The starting design is an 82-residue helical minibinder that lays its second and third helices across strands and loops of its target, the glycine cleavage system H protein from Tuberaceae. All structures and binding effects described here are computed, and none has been measured.

Target sequence: MASLLRSMLTRPVFKPTCAARAVVYRRNFTAGNYFLSKKYTEDHEWVLLSDPSKNIATIGITEYAQNALGEVVFVDLPEAETEFETGDVIGAVESVKSASDILSPVSGKVVESNQELSGTPKLINKSAEDDGWICKMEVNDPTQIETLMSKDAYDAYVKGGDH

Starting design: SVRRLLREFRRLLRRLIRRGEASEEEWRELRQFIHELQEAPMSPAEAREYQRLLEEYRDFRRRVERRERRREERHHHRRVRQ

The predicted pose of the binder on its target:
Amino acid sequence: MASLLRSMLTRPVFKPTCAARAVVYRRNFTAGNYFLSKKYTEDHEWVLLSDPSKNIATIGITEYAQNALGEVVFVDLPEAETEFETGDVIGAVESVKSASDILSPVSGKVVESNQELSGTPKLINKSAEDDGWICKMEVNDPTQIETLMSKDAYDAYVKGGDH
Amino acid sequence: SVRRLLREFRRLLRRLIRRGEASEEEWRELRQFIHELQEAPMSPAEAREYQRLLEEYRDFRRRVERRERRREERHHHRRVRQ
């Protein structure tokens, strides 16, 4: 229900959708801009345009990626103010057995990194797609995010490639 | 103990830094030390030393990666010119 977002609510005061309405609605939300949903890369990063007014996106690794790594022991975070192009290595996530590079899903400049990961790397295992975010970037062209995979497309990609 | 683990981690890390490179097994050994240390109860002094060693580890890893990238770029450049 609560979709957390204020959205373009359907206003069905006279419509017989009371049961649907009880759940608020707007169910959905808008056909327009989808910047409030995560997008995904083939390299197992996610990106969310978390502050569209400033073109700031939050970036992390997927639940699939943290599962494949196992228990994370170290995260190499990018420094603030560093500029990256799409595909550049911005950092790494390391378990005892392996390390995986994090590739930038967008072109932009790092505004902040999640310093909680320095003291508590296992936050990635617990919450890769939420509290375990890697960094925030000011994105040069936020429409770049629209070209990335939706969650459904990513799930299909992972199943097709790994199964 | 934490004191012994810190001493061994420091010794290995600084030996590898002096050598300028590490094998895959040595990287795993360093990460195994980090794994054992990260949840260990530490005094404030031990925690400070551990954080300094993690920064040394990060810098070493980045230095090795930069060197490997530069070698790959030179190899690619030479192939293109040939």

Helix 2 covers the target's V73 and V96. Helix 3 lies over the target's F74 and brings arginines to its acidic D76, E79 and E94.

Q: What does R31Q do in helix 2, where the arginine touches the target's E94, V96 and S98 and hydrogen-bonds to its backbone at S95 and V96?

A: Computed binding goes down sharply, and R31 stays. The variant cannot be placed reliably on the target. Glutamine probably lacks the reach and charge that suit this site.

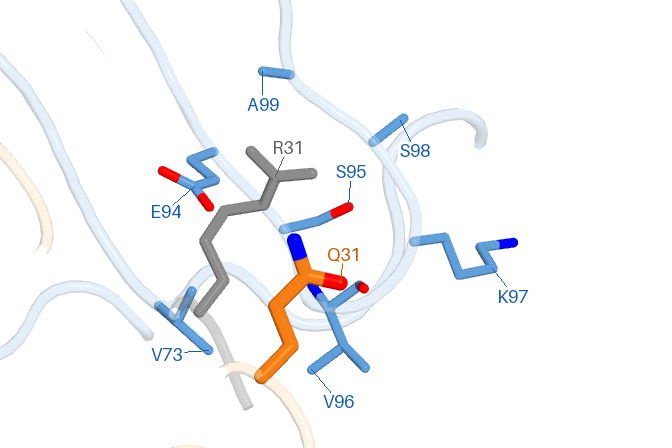
R31Q near the target's V73 and E94 through A99, with the old side chain gray, the new one orange and target residues blue. Here and below, any dashes link polar atoms that lie close in one sampled model; only those that persist from model to model count as bonds in the text.

Q: And R28Q, a turn earlier, where the arginine only grazes the target's V96 and K97?

A: This variant ranks better and becomes the best design so far. Q28 rests against the target's K97 and hydrogen-bonds to its backbone. A neutral amide may approach that lysine more easily than another positive charge can.

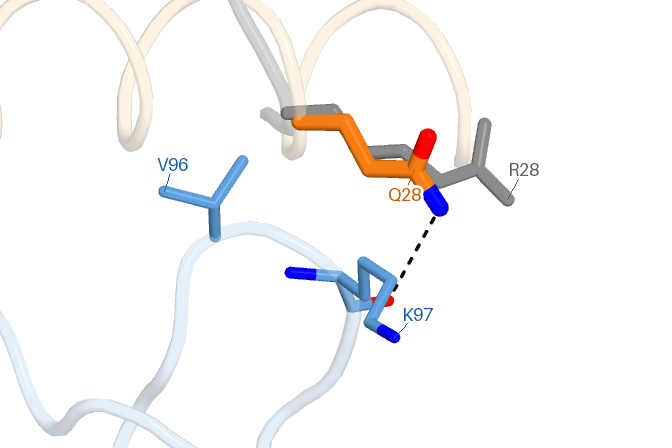
R28Q beside the target's V96 and K97.

Q: How does P44A fare, replacing a helix 3 proline that has no lasting contact with the target?

A: It ranks about the same and is not kept. Alanine does not engage the target either, which likely explains the indifference.

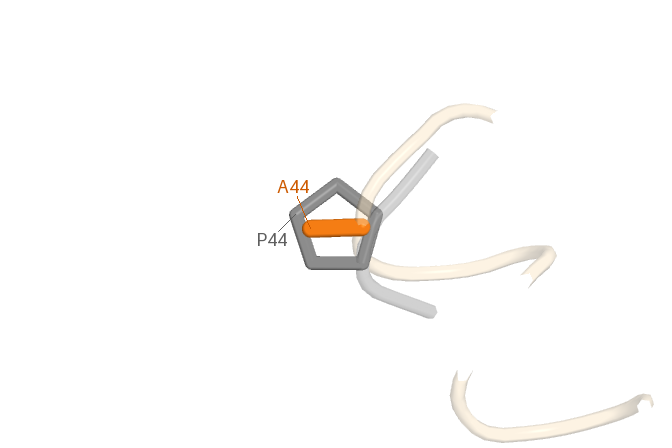
P44A, with no target residue near enough to show.

Q: The binder's Q32, in helix 2, leans on the target's V96. What comes of Q32I?

A: Computed binding goes down, so Q32 remains. Isoleucine still meets V96, but the binder's R31 no longer nestles against that valine, and its Q28 lets go of the target's K97. The branched side chain may disturb how its neighbors fit this loop.

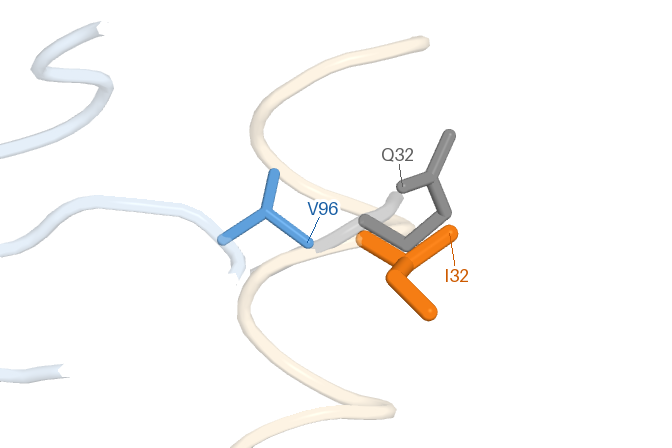
Q32I next to the target's V96.

Q: In helix 3, R58 lies against the target's F74 and D76, forms salt bridges with D76 and E79, and hydrogen-bonds to the backbone of L77. What follows from R58Q?

A: The variant ranks far worse and is dropped. Glutamine still touches F74 and hydrogen-bonds to D76, but the salt bridges and backbone bond are gone. This acidic patch appears to need a positive charge.

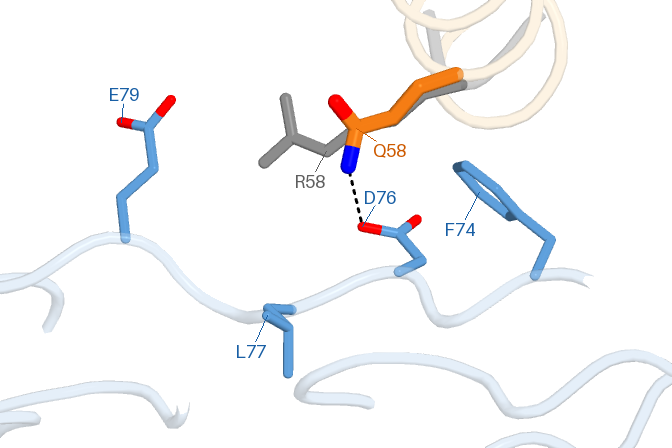
R58Q among the target's F74, D76, L77 and E79.

Q: What about R61Q, at a helix 3 arginine that forms a salt bridge with the target's E94?

A: Computed binding goes down steeply, and R61 is retained. No dependable bound arrangement emerges, so the new contacts are unknown. Losing the charge pair with E94 is a plausible cause.

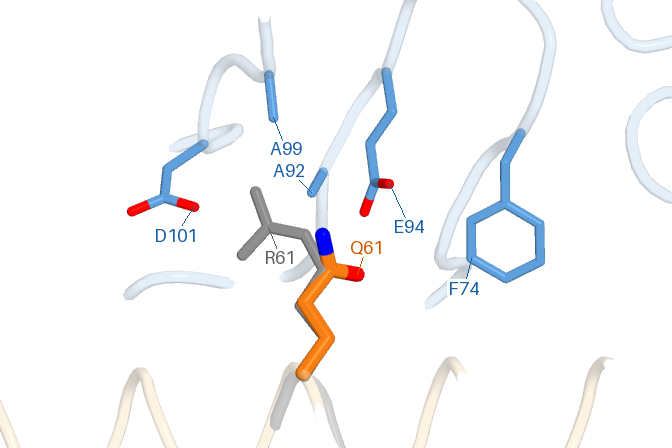
R61Q laid onto the earlier design's pose, near the target's F74, A92, E94, A99 and D101.

Q: H35, in helix 2, sits against the target's E71, V73 and V96. How does H35Y compare?

A: The ranking holds about level, and histidine stays. Tyrosine touches the same residues, suggesting that either ring can cover this surface. The binder's R31 gains contact with the target's S95, and its R61 pairs with the target's D101, without evident benefit.

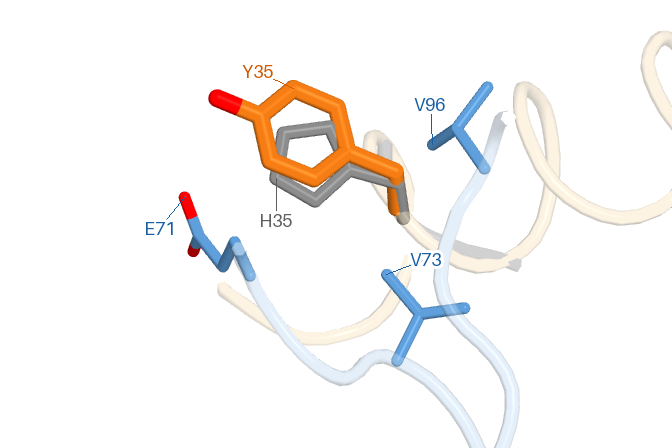
H35Y with the target's E71, V73 and V96.

Q: What happens with the charge reversal E39K, at a helix 2 glutamate that pairs with the target's K122 but lies near its acidic E71?

A: Computed binding is essentially unchanged, and E39 is kept. Lysine finds no lasting partner, while the binder's Q38 comes against the target's V73. Losing an attraction and a repulsion together may roughly cancel out.

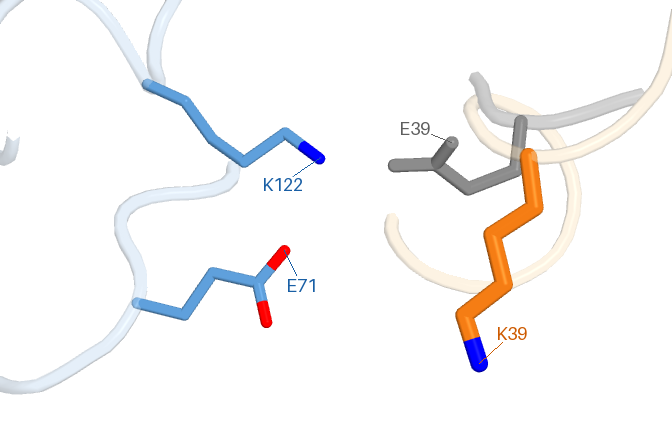
E39K near the target's E71 and K122.

Q: E68, in helix 3, has no regular contact with the target. What does E68R do?

A: Computed binding goes up, and E68R joins R28Q in the best design so far. R68 makes no regular contact either, but the binder's R61 and R69 form salt bridges with the target's D101. The effect looks indirect: a more positive helix may settle more readily beside an acidic surface.

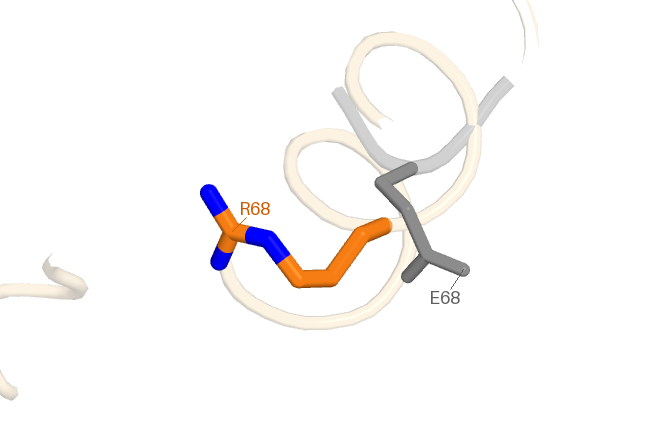
E68R, with no target residue within drawing range.

Q: The binder's I34, in helix 2, rests on the target's V73. How does I34F turn out?

A: It ranks worse and is set aside. The ring reaches the target's F74 as well as V73, but the binder's H35 loses V73, and its R61 and R69 part from the target's D101. A bulky, rigid group here may shift the binder at the expense of other contacts.

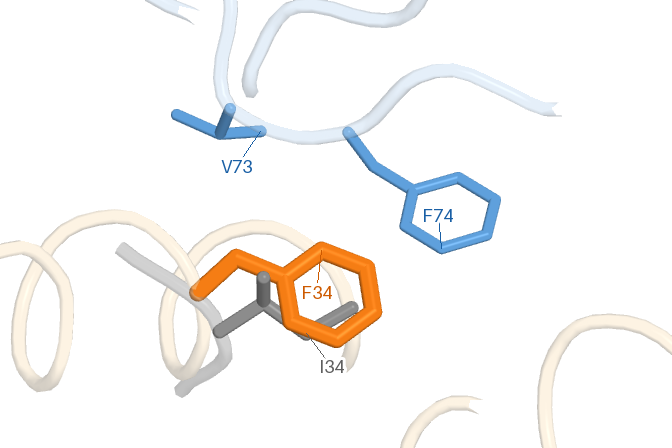
I34F beside the target's V73 and F74.

Q: In the best design so far, R58 touches the target's F74 and D76 and pairs with its E79. What is the effect of R58K?

A: Computed binding goes down, so arginine stays. Lysine keeps those contacts, and the binder's R31 adds one with the target's S95, so the contacts do not explain the drop. Arginine's broad, flat tip, with its richer hydrogen bonding, may suit the site better.

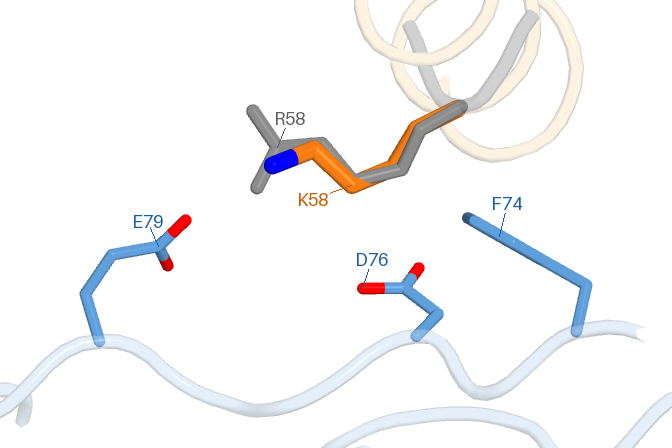
R58K with the target's F74, D76 and E79.

Q: And R58Y, replacing the same arginine beside the target's F74, D76 and E79?

A: This substitution ranks far worse and is discarded. The prediction fails to settle on a convincing complex. As with glutamine, the missing positive charge is a likely reason, and an aromatic ring apparently cannot make up for it.

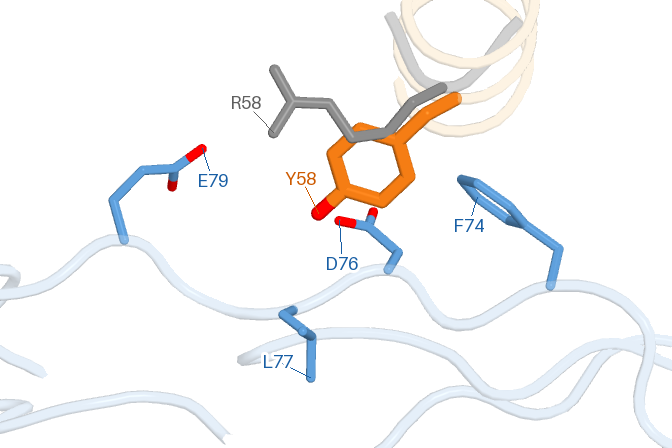
R58Y laid onto the earlier design's pose, among the target's F74, D76, L77 and E79.

Q: What does I34M do at the helix 2 isoleucine that touches the target's V73?

A: The variant ranks better, and I34M is carried forward with R28Q and E68R. Methionine keeps the V73 contact. The binder's R31 leaves the target's S98, meets its V73 and S95 and forms a salt bridge with its E94, although the binder's R61 loses the target's D101. A flexible, unbranched chain may allow a closer fit than isoleucine or phenylalanine does.

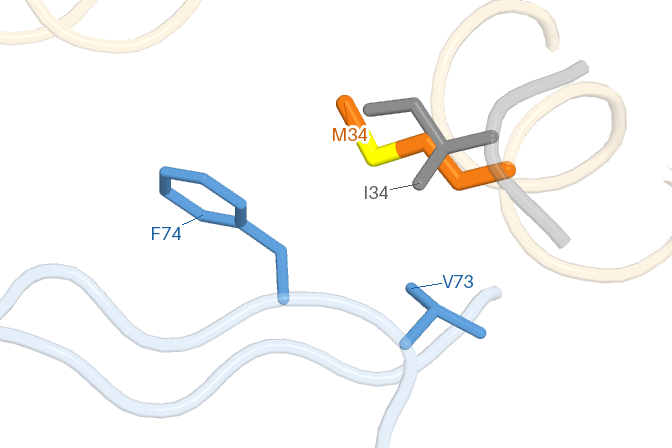
I34M next to the target's V73 and F74.

Q: With those substitutions in place, how does P44A fare, the helix 3 proline still lying clear of the target?

A: Again computed binding hardly moves, and proline remains. Alanine also stays off the target. The binder's E65 no longer sits close to the like-charged D101 of the target, but that brings no clear gain.

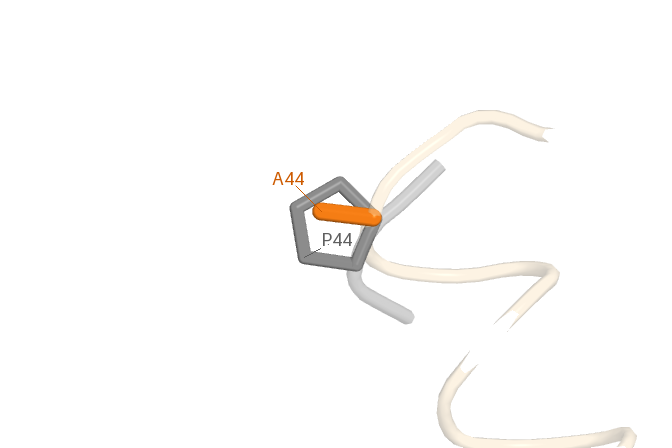
P44A in the updated design, with no target residue close enough to appear.

Q: What about W27M, at a helix 2 tryptophan with no consistent target contact?

A: It ranks about level and is not adopted. Methionine finds no partner either. The binder's Q28 loses its hydrogen bond to the target's K97 backbone, and its R31 loses the salt bridge to the target's E94, which suggests that neither bond is decisive.

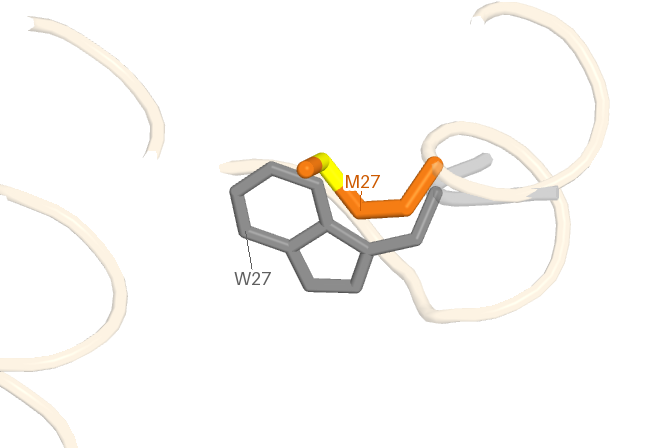
W27M, with no target residue nearby to draw.

Q: E46, in helix 3, also makes no lasting contact with the target. What comes of E46Q?

A: There is no real change in computed binding, and E46 stays. Glutamine picks up no contact, so the charge here probably matters little to the interface.

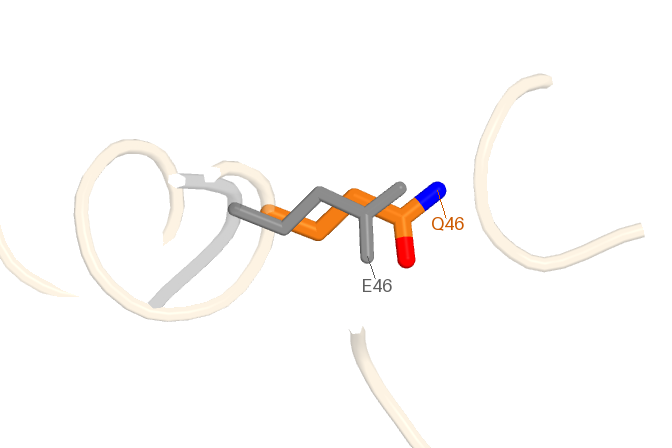
E46Q, with no target residue close enough to include.

Q: Y57, in helix 3, lies against the target's F74 and E94 and hydrogen-bonds to E94. How does Y57M fare?

A: It ranks far worse, and tyrosine is kept. Methionine still touches F74 but loses E94 entirely. In helix 2, Q28 moves its hydrogen bond from the target's K97 backbone to that of V96, while R31 loses its contact with the target's S95 and its bond to V96. Tyrosine's ring and hydroxyl probably hold the binder in register across adjoining nonpolar and acidic surfaces.

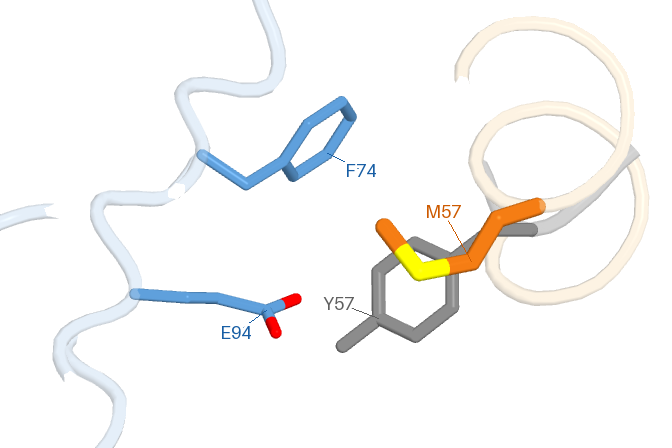
Y57M beside the target's F74 and E94.

The best design overall carries R28Q, I34M and E68R. It ranks far better than the start, and its interface is predicted with confidence.

Final design: SVRRLLREFRRLLRRLIRRGEASEEEWQELRQFMHELQEAPMSPAEAREYQRLLEEYRDFRRRVERRRRRREERHHHRRVRQ

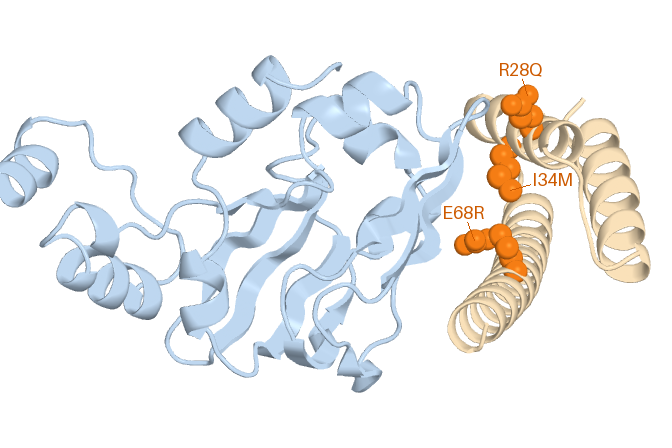
The whole final complex, with the target pale blue, the binder pale orange and the side chains changed by R28Q, I34M and E68R as orange spheres.

The predictions favor a binder that covers the target's V73, F74 and V96 and meets the surrounding acids with positive charge. Binder positions 31, 57, 58 and 61 carry the interface. They call for arginine at 31 for the target's E94 to V96 stretch, tyrosine at 57 for its F74 and E94, arginine at 58 for its D76 and E79, and arginine at 61 for its E94. Computed binding also benefits from a neutral glutamine at 28 beside the target's K97, a flexible methionine at 34 over its V73, and arginine in place of glutamate at 68.

The substitutions tried at binder positions 27, 35, 39, 44 and 46 make little difference. The predictions argue against removing the charge at 31, 58 or 61, and even against lysine at 58. They also disfavor methionine at 57, isoleucine at 32 and phenylalanine at 34, each of which keeps a nonpolar contact while the binder loses contacts elsewhere.